A nanobody against a bacterial DUF3768 domain-containing protein

The nanobody covered a surface of its target, a bacterial DUF3768 domain-containing protein, made up of central strands with loops and helices around them. The site included an exposed arginine, a hydrophobic patch, and a loop presenting methionine, leucine and glutamate in a row.

Target sequence: MNTEEITKIAALNDEYRRGTRFTVTRGVQEVIDFLGLIQAVRDYANFNEDNDPYGEHAFGKLDWYEETIYWKIDYYDQMLETWHSPLSPDCHRVLTIMLAEEY

Starting nanobody: QVQLVESGGGSVQPGESLRLSCQASGRTDIIILMAWYRQAPGKQRELVARITIYGIIDYGDSAWGRFTISRDNTRNTVYLQMTSLNVEDTAVYYCNGKTPSLGHPNKRESYWGRGTQVTVSS

The two are predicted to dock like this:
């Protein structure tokens, strides 16, 4: 996969993460200032070669009060049954926000 | 871990209706896809209907035009409304739920209920 394709994947993932669709674990639903955490995930920009080595913007880690939070984007077909290319117009993303201990 | 319990099965006559329910518990917070499958004696398990967390629905060939899948998120329950039942619909109906694998990118976990028997006979 070339740099142009990776840059496009990251842009699509950033756009999706800033949207209104996400899945949160039960642990995340009970954190201090839940709505603030959701906004922090939407605004997440702390990507670097150590935590995002492929540059796709598909995973992130942030500290939230006494919790460590992970979020990730998975790529599926429209029915969420099988993997689908993140560049496909038919790709259906799922954003999951979880506690590190649930990972 | 997700637990799924089906109910609503029973014996009916051809042309009658049944509504199946599947109650989810446990890690219901991350379920992304719910489905009904069925297995008749001597046959392989087949998809009846499935519904995503976004409300996208797909029906198997045997269910088309006669069955309706729906989901009640407040009760963590998925339903299968079956109408115009015939003898060929006799089967054990299984609820299936899928979640993302939290520790593996793009992987899913799959969970099954024990099934509920539907019998259509005159």
């Amino acid at each position: 996969m070339n740099t142009e394709e990776i840059t496009k994947i990251a842009a699509l993932n950033d756009e999706y993460r800033r949207g209104t669709r996400f899945t949160v674990t039960r642990g995340v639903q009970e954190v201090i200032d839940f709505l603030g955490l959701i906004q922090a995930v939407r605004d997440y920009a702390n990507f670097n070669e150590d935590n995002d080595p492929y540059g796709e913007h598909a995973f992130g880690k942030l500290d939230w009060y006494e919790e460590t939070i992970y979020w990730k984007i998975d790529y599926y077909d429209q029915m969420l049954e099988t993997w689908h290319s993140p560049l496909s117009p038919d790709c259906h993303r799922v954003l999951t926000i979880m506690l590190a201990e649930e990972y | 871990q997700v637990q799924l319990v089906e109910s609503g099965g029973g014996s009916v006559q051809p042309g009658e209706s049944l509504r199946l329910s599947c109650q989810a518990s446990g890690r219901t917070d991350i379920i992304i896809l719910m489905a009904w499958y069925r297995q008749a004696p001597g046959k392989q398990r087949e998809l009846v209907a499935r519904i995503t967390i976004y409300g996208i629905i797909d029906y198997g060939d045997s269910a088309w035009g006669r069955f309706t899948i729906s989901r009640d998120n407040t009760r963590n329950t998925v339903y299968l409304q079956m109408t115009s039942l015939n003898v060929e619909d006799t089967a054990v109906y299984y609820c299936n739920g899928k979640t993302p694998s939290l520790g593996h990118p793009n992987k899913r976990e799959s969970y099954w209920g024990r099934g509920t028997q539907v019998t259509v006979s005159s």

Residues are numbered sequentially along each chain, not by an antibody scheme. At the start, CDR1 lay across target Thr23, Thr25 and Arg26 and reached Tyr76. CDR2 met the target's Gln78 to Glu81 loop, and CDR3 ran along its Lys72 to Tyr76 strand. All structures and changes in binding were computed predictions, not laboratory measurements. Each round was built on and compared with the baseline, the best design up to that point.

Round 1. Leu33 to Tyr, Arg50 to Lys and Asp58 to Pro were made together. Leu33 had touched target Glu81, Arg50 had formed a salt bridge with it, and both Arg50 and Asp58 had rested on target Met79. Predicted binding was far weaker, and no reliable pose emerged. A crowded loop, a shortened salt-bridge partner or a proline-strained backbone could each have been responsible.

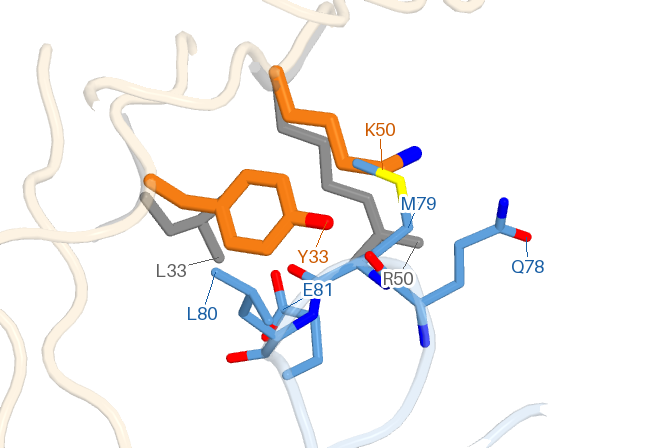
Arg50 to Lys and Leu33 to Tyr, overlaid on the earlier pose near target Met79 and Glu81, with old side chains gray, new ones orange and target residues blue. In every panel, a dashed line is a polar contact in that particular model; a bond that most other predictions lack is treated as absent in the text.

Round 2. The mutations were Leu33 to Ile, Leu102 to Phe and Arg108 to Gly. Leu33 had contacted target Glu81, and Leu102 target Met98 and Glu102. Arg108 had lain against target Tyr76, paired with Glu81 and hydrogen-bonded to the loop's backbone. The modelled interface deteriorated sharply. The nanobody could not be placed with confidence, leaving the cause unresolved.

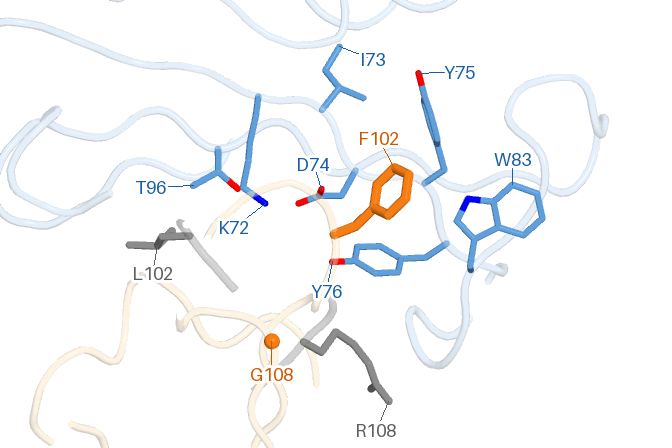
Leu102 to Phe and Arg108 to Gly, overlaid on the earlier pose beside target Lys72 through Tyr76.

Round 3. Asp29 to Glu was combined with Thr52 to Ser and Tyr54 to Leu. Asp29 had formed a salt bridge with target Arg26, Thr52 had touched target Met79 and Leu80, and Tyr54 had hydrogen-bonded to target Tyr16 while leaning on Arg21. The variant was predicted to bind much more weakly and had no dependable pose. Leucine cannot make tyrosine's hydroxyl bond, but any of the three changes may have mattered.

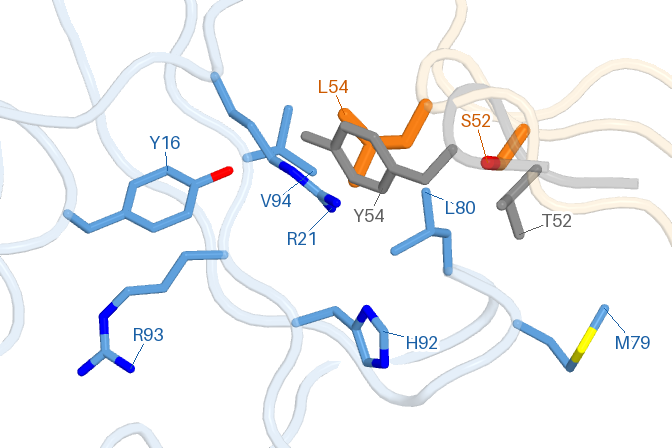
Tyr54 to Leu and Thr52 to Ser, with target Tyr16, Arg21, Met79 and Leu80.

Round 4. Ile56 to Lys changed a CDR2 residue that had sat against target Gln78 and Met79. Predicted binding was stronger, and this became the baseline. The lysine stayed on Met79, although hydrogen bonds from binder Thr28 to target Arg26 and binder Tyr54 to target Tyr16 disappeared. The contacts did not explain the gain; perhaps lysine suited a partly exposed position.

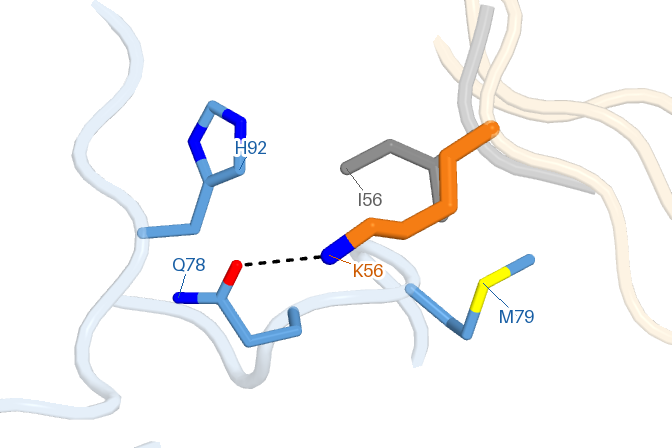
Ile56 to Lys, with target Gln78, Met79 and His92.

Round 5. Ser101 to Tyr enlarged a CDR3 residue whose backbone had hydrogen-bonded to target Lys72. The modelled interface deteriorated. That bond survived and the ring found no partner, so the contacts offered no clear reason for the loss.

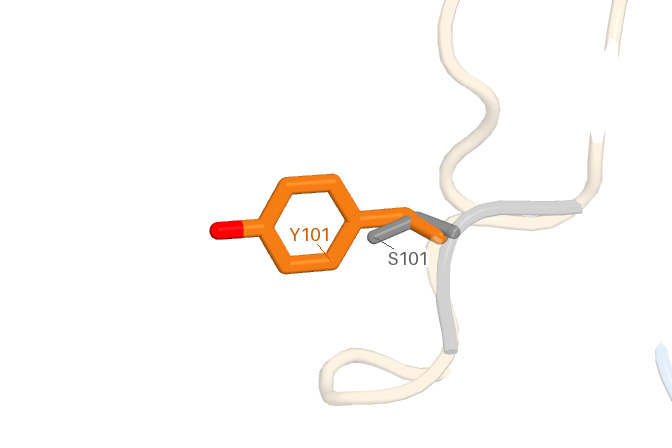
Ser101 to Tyr, with no target residue near enough to draw.

Round 6. Arg108 to Gln removed a charge from CDR3, where the arginine had touched target Tyr76 and Glu81 and bonded to the latter's backbone. The design was predicted to bind more tightly, and Gln108 joined Lys56 in the baseline. Glutamine kept the Tyr76 contact and bonded to the backbone of target Leu80, while binder Ile32 reached target Val94. Packing and a backbone hydrogen bond apparently sufficed here without a positive charge.

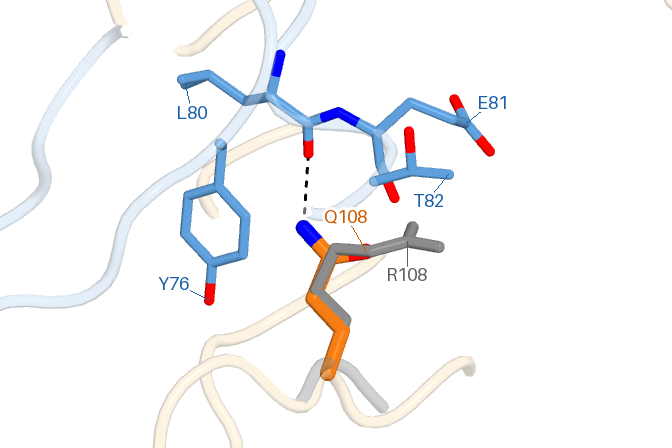
Arg108 to Gln, with target Tyr76, Leu80 and Glu81.

Round 7. Asp58 to Leu replaced a CDR2 residue lying against target Met79. Predicted binding weakened. Leucine still touched the methionine, but binder Arg50 no longer did, binder Lys56 left target Gln78, and binder Lys98 lost a salt bridge to target Glu81. The hydrophobic pairing seemed to come at the expense of nearby basic side chains, which the aspartate may have helped position.

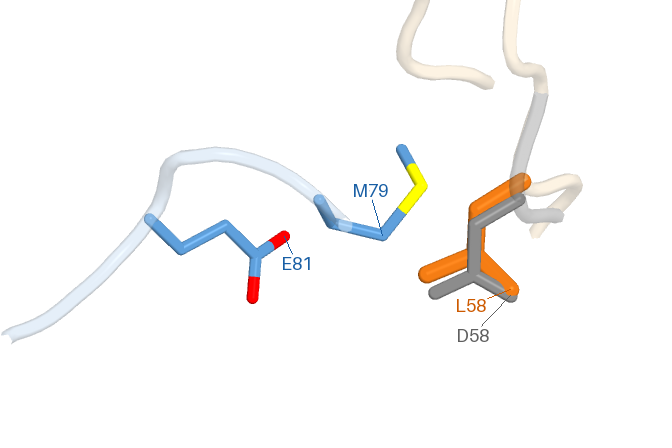
Asp58 to Leu, with target Met79 and Glu81.

Round 8. Pro105 to Arg altered a CDR3 residue that had only grazed target Asp74. Predicted binding was essentially unchanged, and the baseline stood. The arginine formed a salt bridge with target Glu56, lay against Ala58, Lys72 and Tyr75, and bonded to the backbone of Ile73. The cost of desolvating a charge and losing proline's rigidity may have offset these contacts.

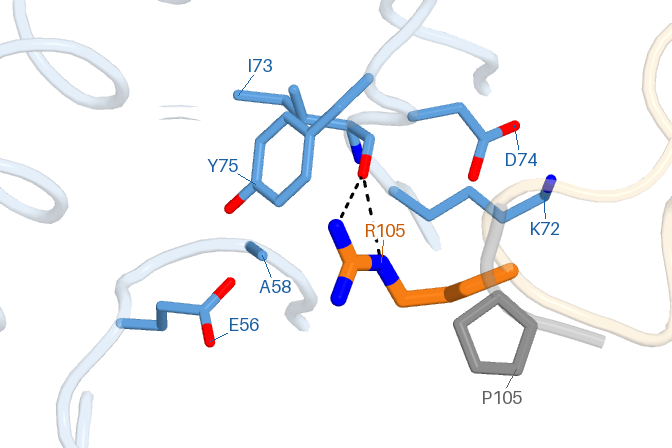
Pro105 to Arg, with target Glu56, Ala58 and Lys72 through Tyr75.

Round 9. Gly26 to Arg and Asp29 to Glu in CDR1 accompanied Leu102 to Pro in CDR3. The Gly26 backbone had bonded to target Arg26, Asp29 had engaged target Arg26 and Gln29, and Leu102 had rested on target Met98 and Glu102. The modelled interface deteriorated greatly. Neither new CDR1 residue held a consistent contact, and the proline touched target Tyr103 instead. Repulsion between the arginines and lost leucine packing were both plausible causes.

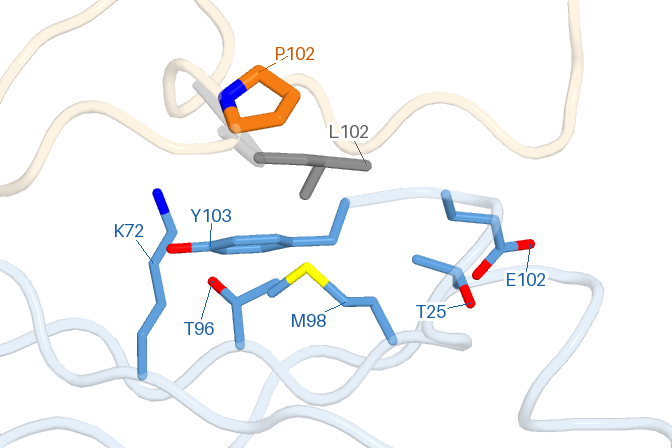
Leu102 to Pro, with target Met98, Glu102 and Tyr103.

Round 10. Thr52 to Asn was tried alone, at a CDR2 position touching target Met79 and Leu80. Predicted binding stayed about level, so the mutation was not kept. Asparagine preserved that packing and added hydrogen bonds to the backbones of target Gln78 and Met79, while binder Tyr54 regained target Tyr16. The new bonds may have done little more than replace bonds to water.

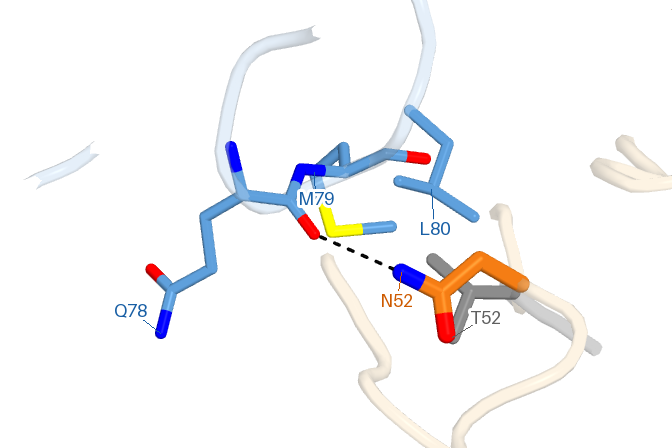
Thr52 to Asn, with target Gln78, Met79 and Leu80.

Round 11. This round joined Thr52 to Asp, Ile53 to Leu and Gly103 to Arg. Thr52 had contacted target Met79 and Leu80, whereas Ile53 had only brushed target Thr23 and Leu80, and Gly103 target Tyr103. The variant was predicted to bind more weakly. Asp52 lost the loop, binder Arg50 lost its salt bridge to target Glu81, and the other new residues remained peripheral. An acid near the loop's carbonyls may have been unfavorable, though it was not tested alone.

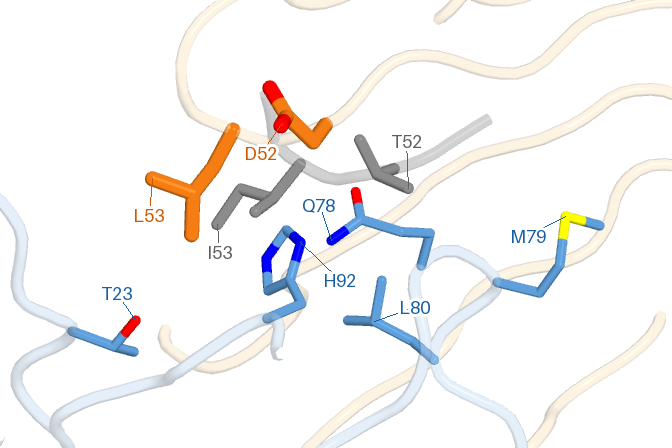
Thr52 to Asp and Ile53 to Leu, with target Thr23, Met79, Leu80 and His92.

Round 12. Lys56 to Ile came with Asp58 to Ser and Gly103 to Ile. Lys56 had touched target Gln78 and Met79, Asp58 had shared that methionine, and Gly103 had skimmed target Tyr103. Predicted binding was much weaker. Ile56 retained only Gln78, Ser58 stayed on Met79, Ile103 added little, and binder Asp29 lost its salt bridge to target Arg26. Undoing round 4 probably contributed, but its share could not be separated.

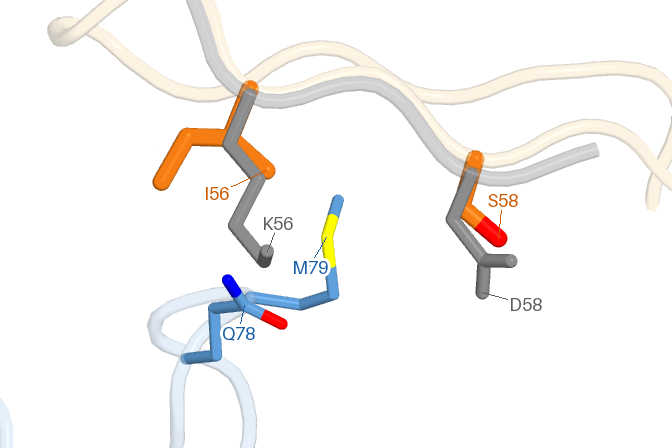
Lys56 to Ile and Asp58 to Ser, with target Gln78 and Met79.

Round 13. The mutations were Ile30 to Val, Ile32 to Leu and Gly103 to Ala. In CDR1, Ile30 had met target Thr25, and Ile32 target Tyr76, Leu80 and Val94; Gly103 had hardly reached target Tyr103. The modelled interface deteriorated. Leu32 kept the same partners, but Val30 shifted to target Thr23, and target Arg26 lost its hydrogen bond to binder Gly26 and salt bridge to Asp29. Small changes of shape may have displaced CDR1.

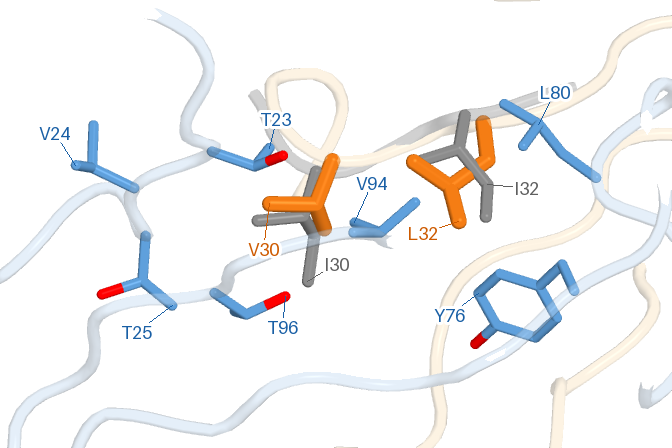
Ile32 to Leu and Ile30 to Val, with target Thr23, Thr25, Tyr76, Leu80 and Val94.

Round 14. Leu102 to Tyr placed a ring where leucine had lain against target Met98 and Glu102. The design was predicted to bind far more weakly. Tyrosine kept Met98 but traded Glu102 for target Tyr103, to which its backbone also bonded. The site likely fitted a compact aliphatic group better, although the contacts hardly explained so large a loss.

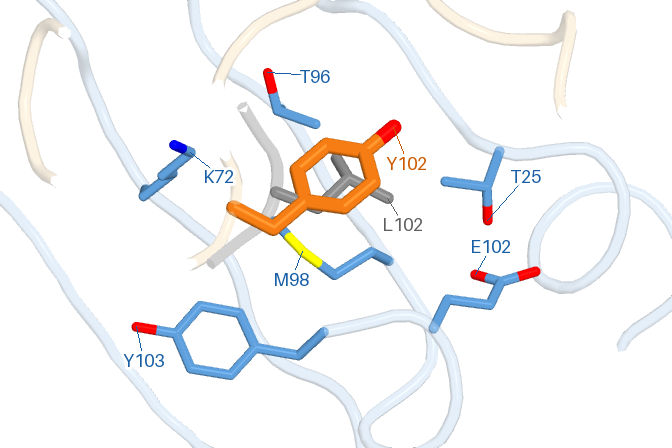
Leu102 to Tyr, with target Met98, Glu102 and Tyr103.

Round 15. Thr52 to Asn, Lys98 to Arg and Pro105 to Arg were made together. Thr52 had touched target Met79 and Leu80, Lys98 in CDR3 had formed a salt bridge with target Glu81, and Pro105 had grazed target Asp74. The modelled interface improved, and all three entered the baseline. Asn52 again bonded to the loop's backbone, and Arg105 paired with target Glu56 and bonded to Ile73 and Tyr75, while Arg98 scarcely reached Glu81. Since Asn52 and Arg105 had each been neutral alone, the gain could have come from their combination, from Arg98, or from all three.

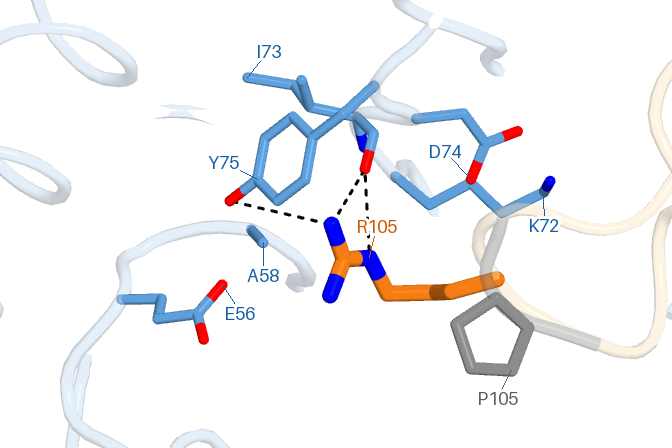
Pro105 to Arg, with target Glu56, Lys72, Ile73 and Tyr75.

Round 16. Ile32 to Lys changed the CDR1 residue seated on target Tyr76 and Leu80. Predicted binding was far weaker, with no trustworthy pose. The likely reason was the cost of burying a charge against a hydrophobic patch.

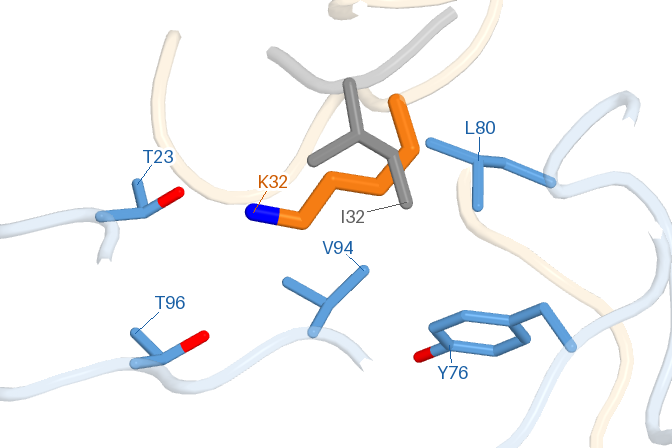
Ile32 to Lys, with target Tyr76, Leu80 and Val94.

Round 17. Asn52 to Met replaced the amide that had bonded to the backbones of target Gln78 and Met79 and touched Leu80. The variant was predicted to bind more weakly. Methionine packed against Met79 and Leu80 without those bonds, and binder Ile53 and Tyr54 came away from target Leu80. Because threonine had matched asparagine without such bonds, methionine's bulk probably mattered too.

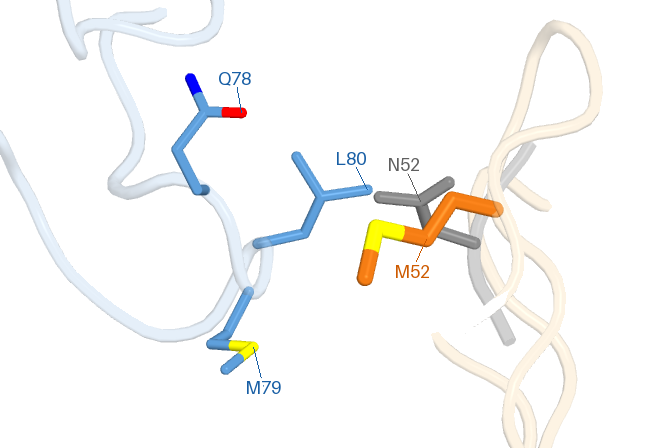
Asn52 to Met, with target Gln78, Met79 and Leu80.

The best design came from round 15 and carried Thr52 to Asn, Ile56 to Lys, Lys98 to Arg, Pro105 to Arg and Arg108 to Gln. It was predicted to bind far more tightly than the starting nanobody, with a confidently modelled interface.

Final nanobody: QVQLVESGGGSVQPGESLRLSCQASGRTDIIILMAWYRQAPGKQRELVARINIYGKIDYGDSAWGRFTISRDNTRNTVYLQMTSLNVEDTAVYYCNGRTPSLGHRNKQESYWGRGTQVTVSS

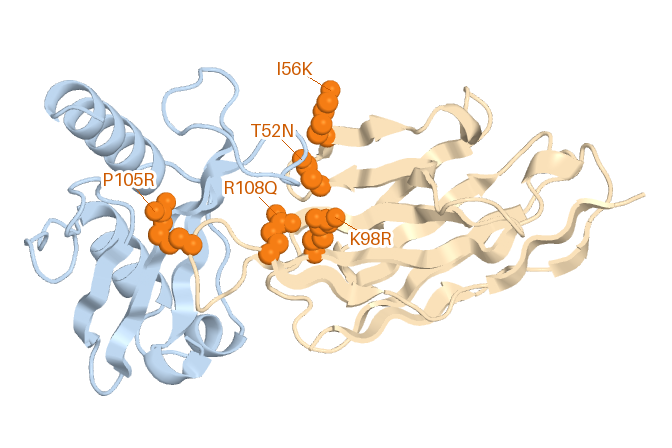
The final complex, with the target pale blue, the nanobody pale orange and the side chains that differ from the start as orange spheres.

Against this target, the predictions favored aliphatic side chains at two binder positions: Ile32 on target Tyr76 and Leu80, and Leu102 on target Met98. They also favored an undisturbed CDR1, with Gly26 and Asp29 holding target Arg26, although that evidence came from combined mutations.

Around the target's Gln78 to Glu81 loop, the favored binder residues were mostly polar ones that could also pack: a small neutral Asn or Thr at 52, Lys56, Asp58 and Gln108, with Arg50 retained opposite target Glu81. Binder Arg105 extended the interface to target Glu56, but predicted binding rose only when it came with Asn52 and Arg98.

The predictions most clearly disfavored lysine at binder position 32 and tyrosine at 102, followed by methionine at 52, leucine at 58 and tyrosine at 101. Neither extra contacts nor greater hydrophobicity was enough in itself to strengthen predicted binding.